# Changing a minibinder against a YceI family protein

The binder covers a patch of strands and neighbouring loops on its target, a YceI family protein from Chitinophagales. It is a 71-residue minibinder with four helices. Every structure and outcome here comes from computation, not from the laboratory.

Target sequence: MKMIIVFLCLIGSYFRASSQDVLVSTNGSISFFSETPIENIDATSSQVIGALNVKTKSIFFKVPMKTFEFKKALMQEHFNENYIESDKYPYSTFNGSINEDIDLTKEGTYQVTATGKLNIHGVEKERTIPGTIVVSAGQIEINCAFDTKVVDHQIKIPTVVVQHIAEVVNVKVHSVMTPIKSER

Starting binder: QLTREELKELLKIFSDPNDKDMLKVIFRLYLPNATDKEAEEFVEKYKEDFNPSDPEERIDAFVDAMEKYAQ

Structure prediction before any mutation:
């Protein structure tokens, strides 16, 4: 009689991610910088949220735009109200994958690229962004830097500000990803 | 293995309860071999049953639905 060894094939089945496969960060940093003849533009957020699946190499970042700090309060107000419209578009995100065939469970330093969708100001663009990943002691440290054009994301800057480099901003990201902590 | 409490923490970290895009991201973090289309269909169908009142109850319900989907 029967035995029911039906448990063999996982055709049409889903694999659940293990706790060890998903790493997160809630305190990553993003800074952006643009040099102008009048005044340099420099802002930083330290409340960047990130996730990485080490098996699929899926990577995700999200930043609340109102968490960017500027040296001048008026510049911060203009950023939120006039440029990024943070009440209407409260987050910027990146959703993509690391391209290289690397093993993120092995300690080392990896030069990588990630291809995905960069959403800024509600405008989504596909980008391939280079970065460095350091795998050490159960953590993954991510550093990347890239340029983006404000016009690509339909951000309007007043003519008096746009004379030189304000149209292109340099973005730097730093994040240390660790296993999910829960209350148990 | 990713526990129920870890799934709830992911939802608290990444998801506005009303943000369908973030719910799809969480779904695919939990079920990495699911497709974008499967994630979209799951979130759309489940949002019809969401109760928007209490955030903790919404988190519990979404985790329940994901765990049932994975069975």

Each variant is compared with the parent sequence, the best design so far. Changed residues always belong to the binder, and the residues they touch belong to the target. When changes come together, their separate effects can only be inferred.

## P32K+Y69D

Q: Loop residue Pro32 rests on Ala17 and Thr56, while Tyr69 in helix 4 packs against and hydrogen-bonds to Tyr14. Is P32K+Y69D bad news for binding?

A: Yes, predicted binding suffers badly, and no reliable pose emerges. Replacing two rings with charged groups may cost both packing and loop rigidity.

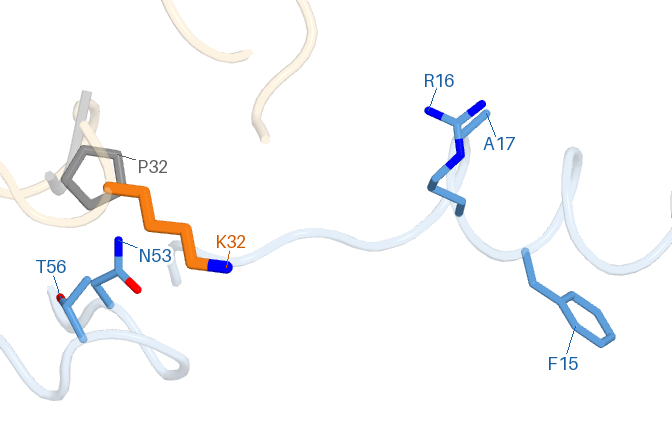
P32K near target Ala17 and Thr56, with the old side chain gray, the new one orange and target residues blue. Each close-up shows one of several predicted models, with close polar atoms joined by dashes; some don't hold up in repeat predictions, and the text doesn't count them.

## F14L+D21E+K24R

Q: Phe14 in helix 1 covers Ile49, Gly50, Ala51 and Phe60. Asp21 and Lys24 in helix 2 make no lasting contact. How does F14L+D21E+K24R affect affinity?

A: Predicted affinity increases, and this becomes the parent sequence. Leu14 packs on Ile49 and keeps the backbone hydrogen bond to Lys62, while Arg24 stays uninvolved. Glu21 hydrogen-bonds to Thr93, so its extra reach may help despite the like charge of target Glu124 nearby.

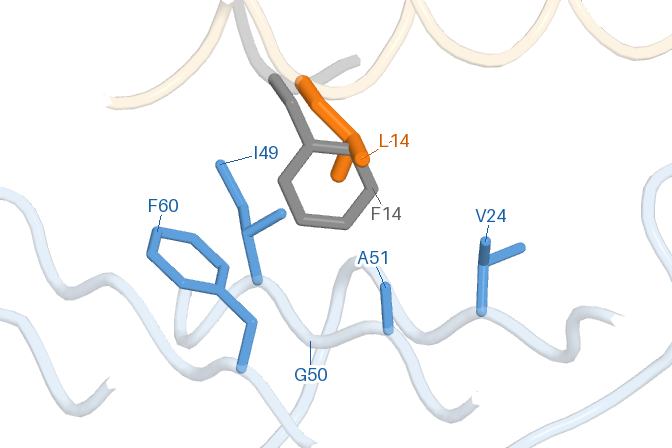
F14L beside target Ile49, Ala51 and Phe60.

## E21D+M22F+D36A

Q: In helix 2, Glu21 bonds to Thr93 and Met22 lies against Phe60 and Lys62. Asp36 in helix 3 has no regular partner. What does E21D+M22F+D36A do to the strength of the complex?

A: It weakens the modelled complex. Phe22 additionally reaches Tyr91 and Thr93, but the pose moves, Asp21 loses Thr93 and Ala36 adds no contact. The shorter acid or the bulkier ring could be responsible.

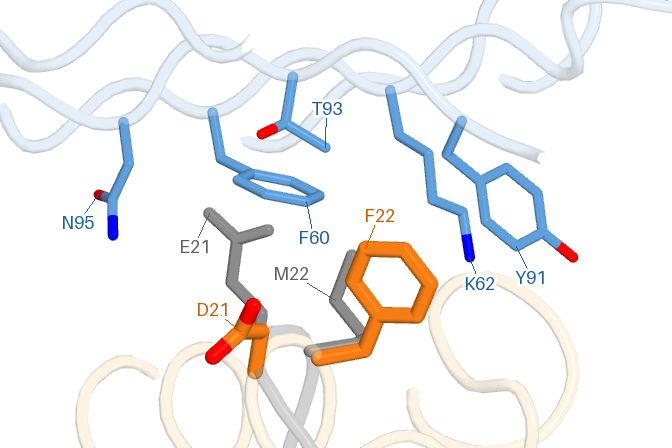
M22F and E21D near target Phe60, Lys62, Tyr91 and Thr93.

## Q1M+D54G

Q: Terminal Gln1 grazes Ser19 and Asp21, and loop residue Asp54 has no steady contact. Is the Q1M+D54G variant a stronger binder?

A: No, it is predicted to be weaker. Both positions keep their marginal roles, although binder Asp16 loses a hydrogen bond to target Tyr91. The contacts offer no clear explanation.

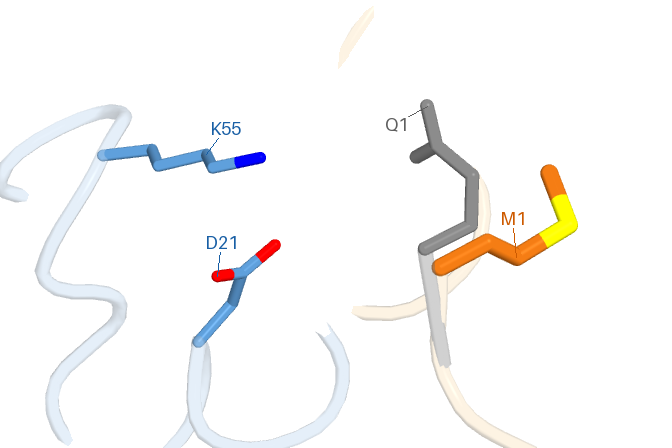
Q1M near target Asp21 and Lys55.

## L29F+N33D

Q: Leu29 in helix 2 packs on Val22, while loop residue Asn33 currently holds no contact. In which direction does L29F+N33D push binding?

A: Nowhere; predicted binding stays about level, and the parent sequence stands. Phe29 spreads across Val22, Ala51, Leu52, Asn53 and Ser58, and Asp33 stays free. There is evidently room for a ring, though the wider contact brings no net gain here.

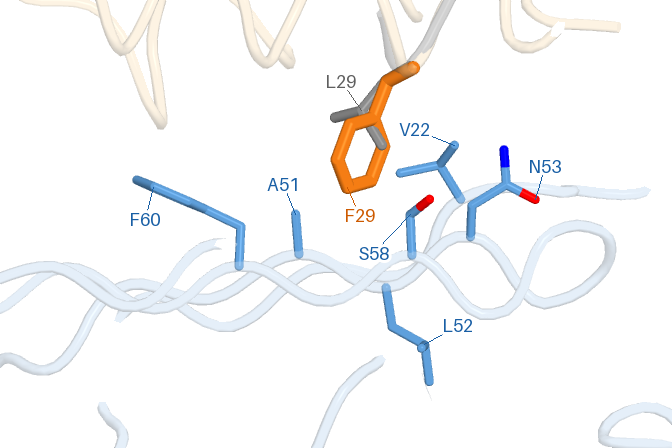
L29F among target Val22, Ala51, Leu52, Asn53 and Ser58.

## E5V+L29V

Q: Glu5 in helix 1 brushes Ser182, and Leu29 rests on Val22. Does E5V+L29V affect how the binder binds?

A: It seems to: predicted binding weakens greatly, with no dependable pose. Valine may be too short at position 29, and it suits helices less well than either original residue.

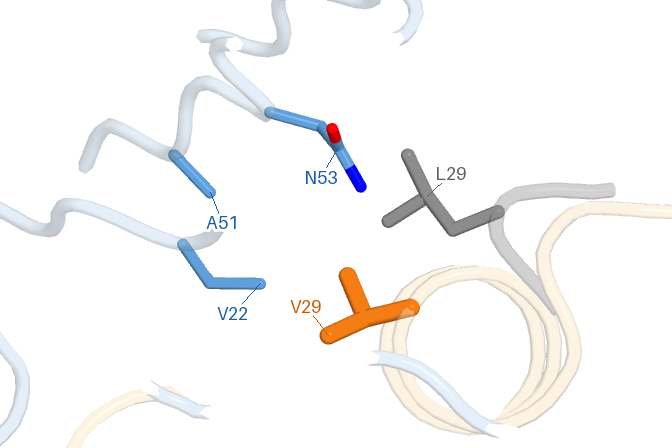
L29V near target Val22, Ala51 and Asn53.

## S15G+M22V

Q: Ser15, in the loop after helix 1, has no lasting contact, and Met22 packs on Phe60 and Lys62. Is S15G+M22V bad news for binding?

A: No, predicted binding rises, giving a new parent sequence. Gly15 skims Lys62, and Val22 only grazes its old partners. The pose shifts, bringing binder Ile13 onto target Val24. Smaller side chains may let the binder settle better, which would also fit the earlier loss with Phe22.

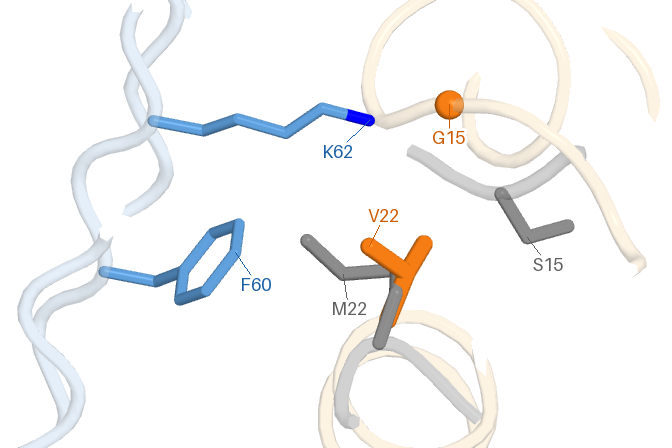
M22V and S15G beside target Phe60 and Lys62.

## L10F+A70G

Q: Leu10 in helix 1 touches Val22 and Ile180, and Ala70 in helix 4 touches Arg16. How does L10F+A70G affect affinity?

A: Predicted affinity decreases sharply. Phe10 adds Val24, while Gly70 leaves Arg16. Binder Leu14, Glu21 and Leu29 each lose a packing contact, suggesting that the ring props the surfaces apart. Glycine may also loosen the helix end.

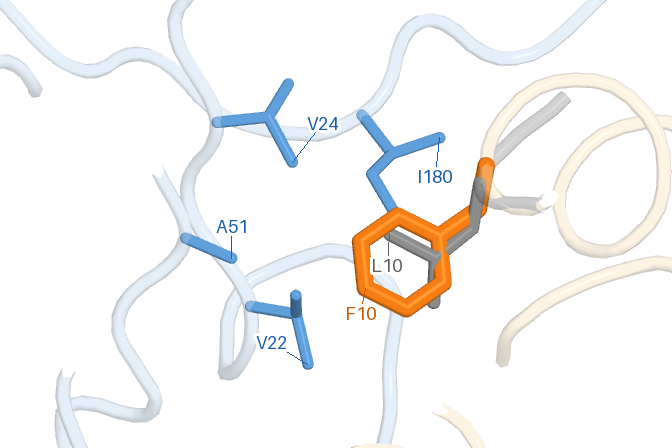
L10F among target Val22, Val24, Ala51 and Ile180.

## E9G+L10I+D16S

Q: Glu9 and Leu10 in helix 1 both meet Ile180, Leu10 also meets Val22, and loop residue Asp16 brushes Lys62. What does E9G+L10I+D16S do to the strength of the complex?

A: It greatly weakens the predicted complex, leaving no trustworthy pose. Glycine removes a packing side chain and, beside a beta-branched isoleucine, may destabilize the helix.

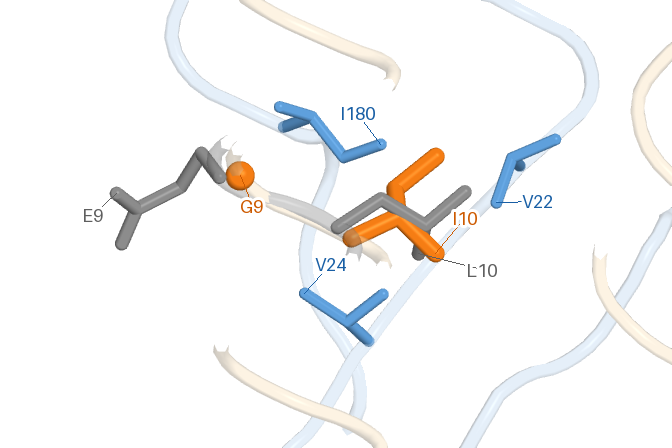
L10I and E9G near target Val22, Val24 and Ile180.

## E6Q+N33T

Q: Glu6 in helix 1 hydrogen-bonds to Ser19 and packs on Ile180. In this parent sequence, Asn33 bonds to the backbone of Ser13 and Phe15 and lies against Tyr14 and Phe15. Is the E6Q+N33T variant a stronger binder?

A: No, it is predicted to bind about as well and is not kept. Gln6 only skims Gln20, Ile180 and Ser182, and Thr33 disengages. The lost hydrogen bonds appear dispensable, perhaps because water can replace them.

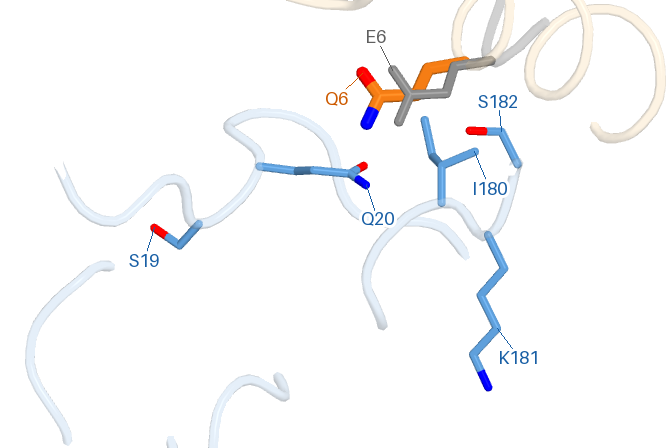
E6Q near target Ser19, Gln20, Ile180 and Ser182.

## L14D+E21D

Q: Leu14 now packs on Ala51 and Phe60, while Glu21 touches Phe60 and hydrogen-bonds to Thr93. In which direction does L14D+E21D push binding?

A: Steeply downward in the prediction, with no credible pose. Burying aspartate against nonpolar residues is probably costly, and Asp21 may again fall short of Thr93.

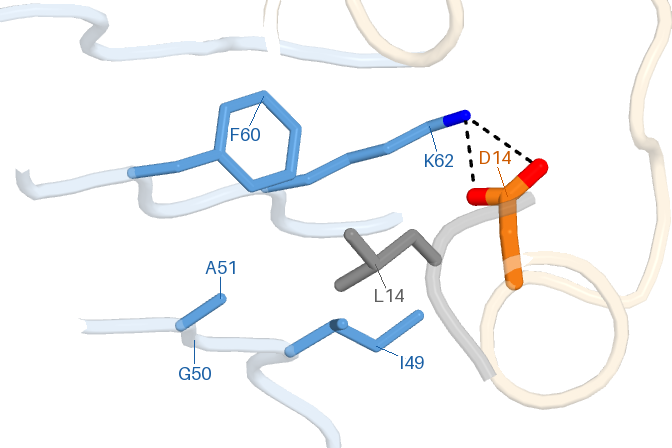
L14D facing target Ile49, Ala51, Phe60 and Lys62.

## E6R+N33E

Q: Glu6 contacts Ser19 and Ile180, and Asn33 contacts the stretch from Ser13 to Phe15. Does E6R+N33E affect how the binder binds?

A: It doesn't appear to: predicted binding is similar, so the parent sequence stays. In a shifted pose, Arg6 packs on Gln20 and Ile180, and Glu33 has no steady partner. Position 6 seems to tolerate either charge.

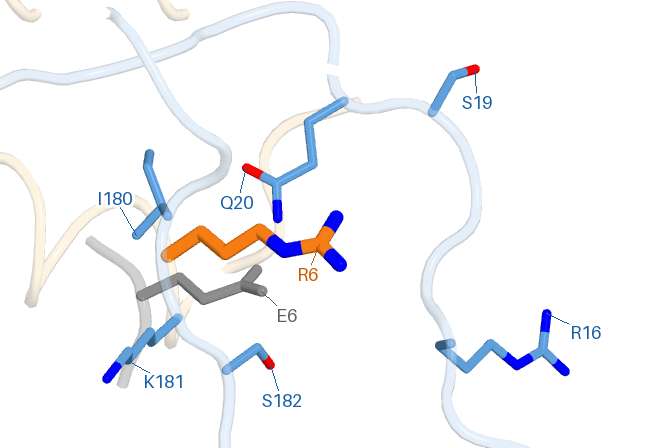
E6R near target Ser19, Gln20 and Ile180.

## L11V+L29F

Q: Leu11 in helix 1 makes no regular contact, and Leu29 packs on Val22. Is L11V+L29F bad news for binding?

A: No, predicted binding rises, and both changes join the parent sequence. Val11 stays off the target, while Phe29 covers Val22, Ala51, Leu52, Asn53, Ser58 and Phe60. Since Phe29 brought no gain in the earlier variant, any benefit may depend on Val11 or on the changes at positions 15 and 22.

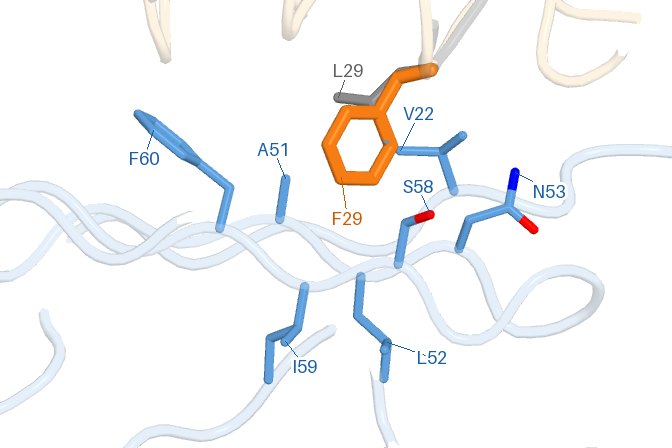
L29F against target Val22, Ala51, Leu52, Asn53, Ser58 and Phe60.

## S53L+M66L+K68E

Q: Loop residue Ser53 has no steady contact, nor do Met66 and Lys68 in helix 4. How does S53L+M66L+K68E affect affinity?

A: There is no discernible effect on predicted affinity, and the changes are dropped. None of the replacements engages the target, which probably explains the tolerance.

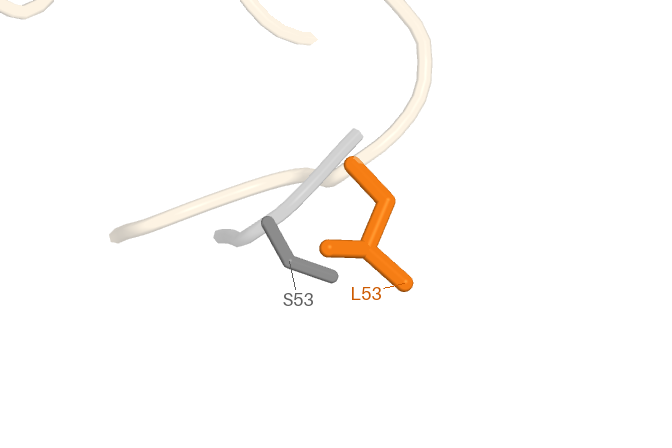
S53L, with no target residue close enough to draw.

## N33D+S53L

Q: Neither Asn33 nor Ser53, both in loops, currently keeps hold of the target. What does N33D+S53L do to the strength of the complex?

A: Nothing notable in the prediction, so the parent sequence remains. Asp33 and Leu53 also stay out of contact, consistent with the other neutral variants at these positions.

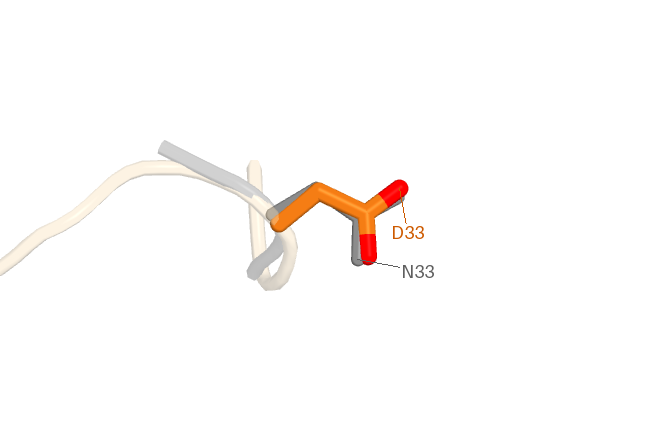
N33D, with no target residue near enough to show.

## L2Y+I13Q+E21H

Q: Leu2, near the binder's amino terminus, packs on Gln20 and Val22. Ile13 in helix 1 covers Val24 and Thr26, and Glu21 sits near target Glu124. Is the L2Y+I13Q+E21H variant a stronger binder?

A: No, it is predicted to be much weaker. Tyr2 moves to Ala17, Ser18, Ser19 and Ile180, Gln13 keeps only Thr26, and His21 touches Thr93. Lost nonpolar packing on the two valines may outweigh any relief of charge repulsion.

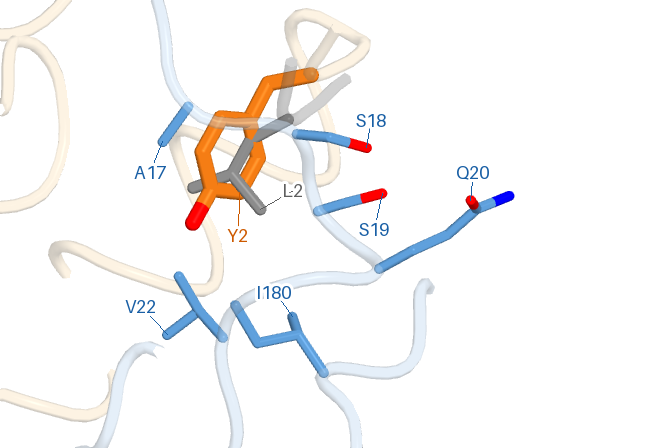
L2Y near target Ala17, Ser18, Ser19, Val22 and Ile180.

## E6L+E9Y+D16L

Q: Glu6 now hydrogen-bonds to Ser18 and Gln20, Glu9 rests on Ile180, and Asp16 grazes Lys62. In which direction does E6L+E9Y+D16L push binding?

A: Predicted binding goes far downward. Leu6 packs on Ile180, Lys181 and Ser182, Tyr9 stays on Ile180, and Leu16 disengages. Binder Leu2 also leaves target Val22. Three hydrophobic replacements for acids may suit this partly polar rim poorly.

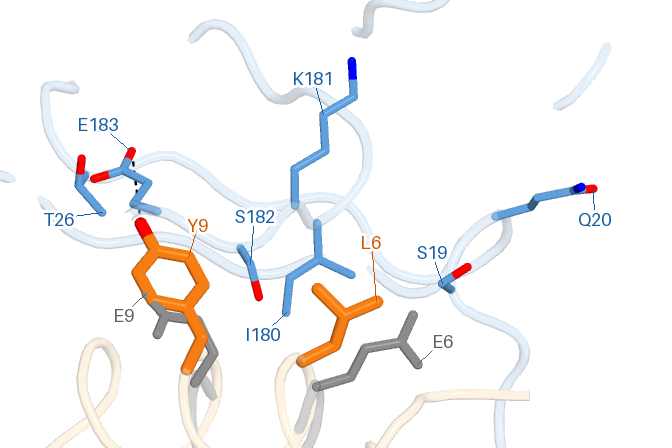
E6L and E9Y near target Gln20, Ile180, Lys181 and Ser182.

## L2R+E9Q

Q: Leu2 lies against Gln20 and Val22, and Glu9 against Ile180. Does L2R+E9Q affect how the binder binds?

A: It seems to: predicted binding weakens severely. Arg2 merely brushes Gln20 and Ser182, while Gln9 keeps Ile180. The pose shifts, and binder Phe29 loses target Phe60. A charged residue probably cannot replace leucine on Val22, though losing the acid at position 9 may matter too.

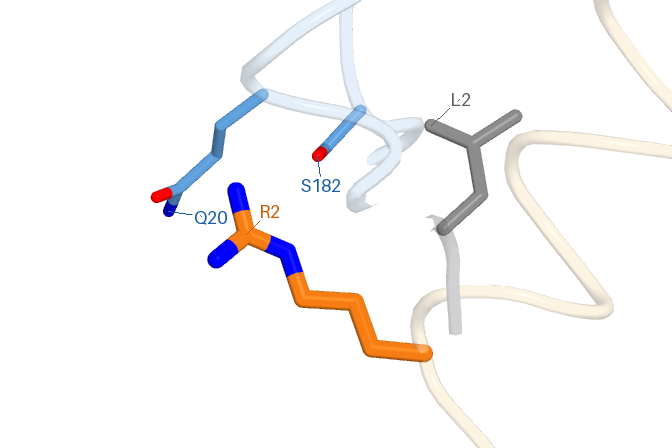
L2R near target Gln20 and Ser182, with the old binder laid onto the new pose.

## What this target wants from a binder

The best design carries F14L+D21E+K24R, S15G+M22V and L11V+L29F. It is predicted to bind far better than the starting binder, with a confidently modelled interface.

Final binder: QLTREELKELVKILGDPNDKEVLRVIFRFYLPNATDKEAEEFVEKYKEDFNPSDPEERIDAFVDAMEKYAQ

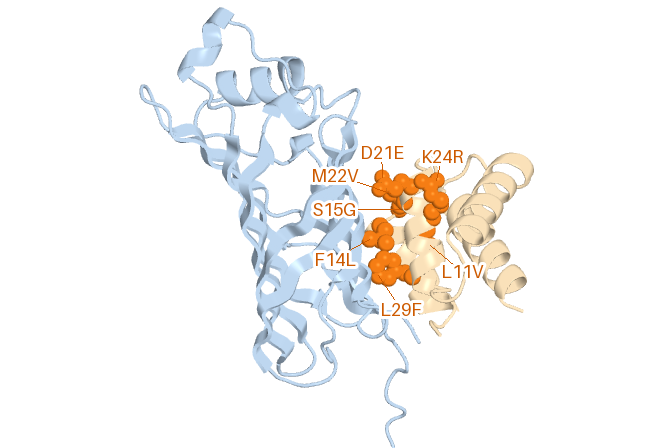
The final complex, with the target pale blue, the binder pale orange and side chains that differ from the start as orange spheres.

The predictions favor nonpolar side chains on the target's strands. Binder Leu2 meets Val22, Ile13 meets Val24 and Thr26, Leu14 meets Ala51 and Phe60, and Val25 also meets Phe60. Phe29 spans the patch from Val22 to Phe60, with Pro32 on Thr56 alongside. Leu10 and Glu9 rest on target Ile180.

They also favor small residues at binder positions 15 and 22, and keeping glutamate at 9 and 21, although Glu21 ends up near target Glu124 without its earlier bond to Thr93. Position 6 accepts several long polar side chains, and positions 33 and 53 look permissive.

The predictions disfavor charge at binder positions 2 and 14, glutamine at 13, aromatic bulk at 2, 10 or 22, valine at 29, and replacing the rim's acids with hydrophobic residues. Each of these comes from a variant with several changes, so none is established alone.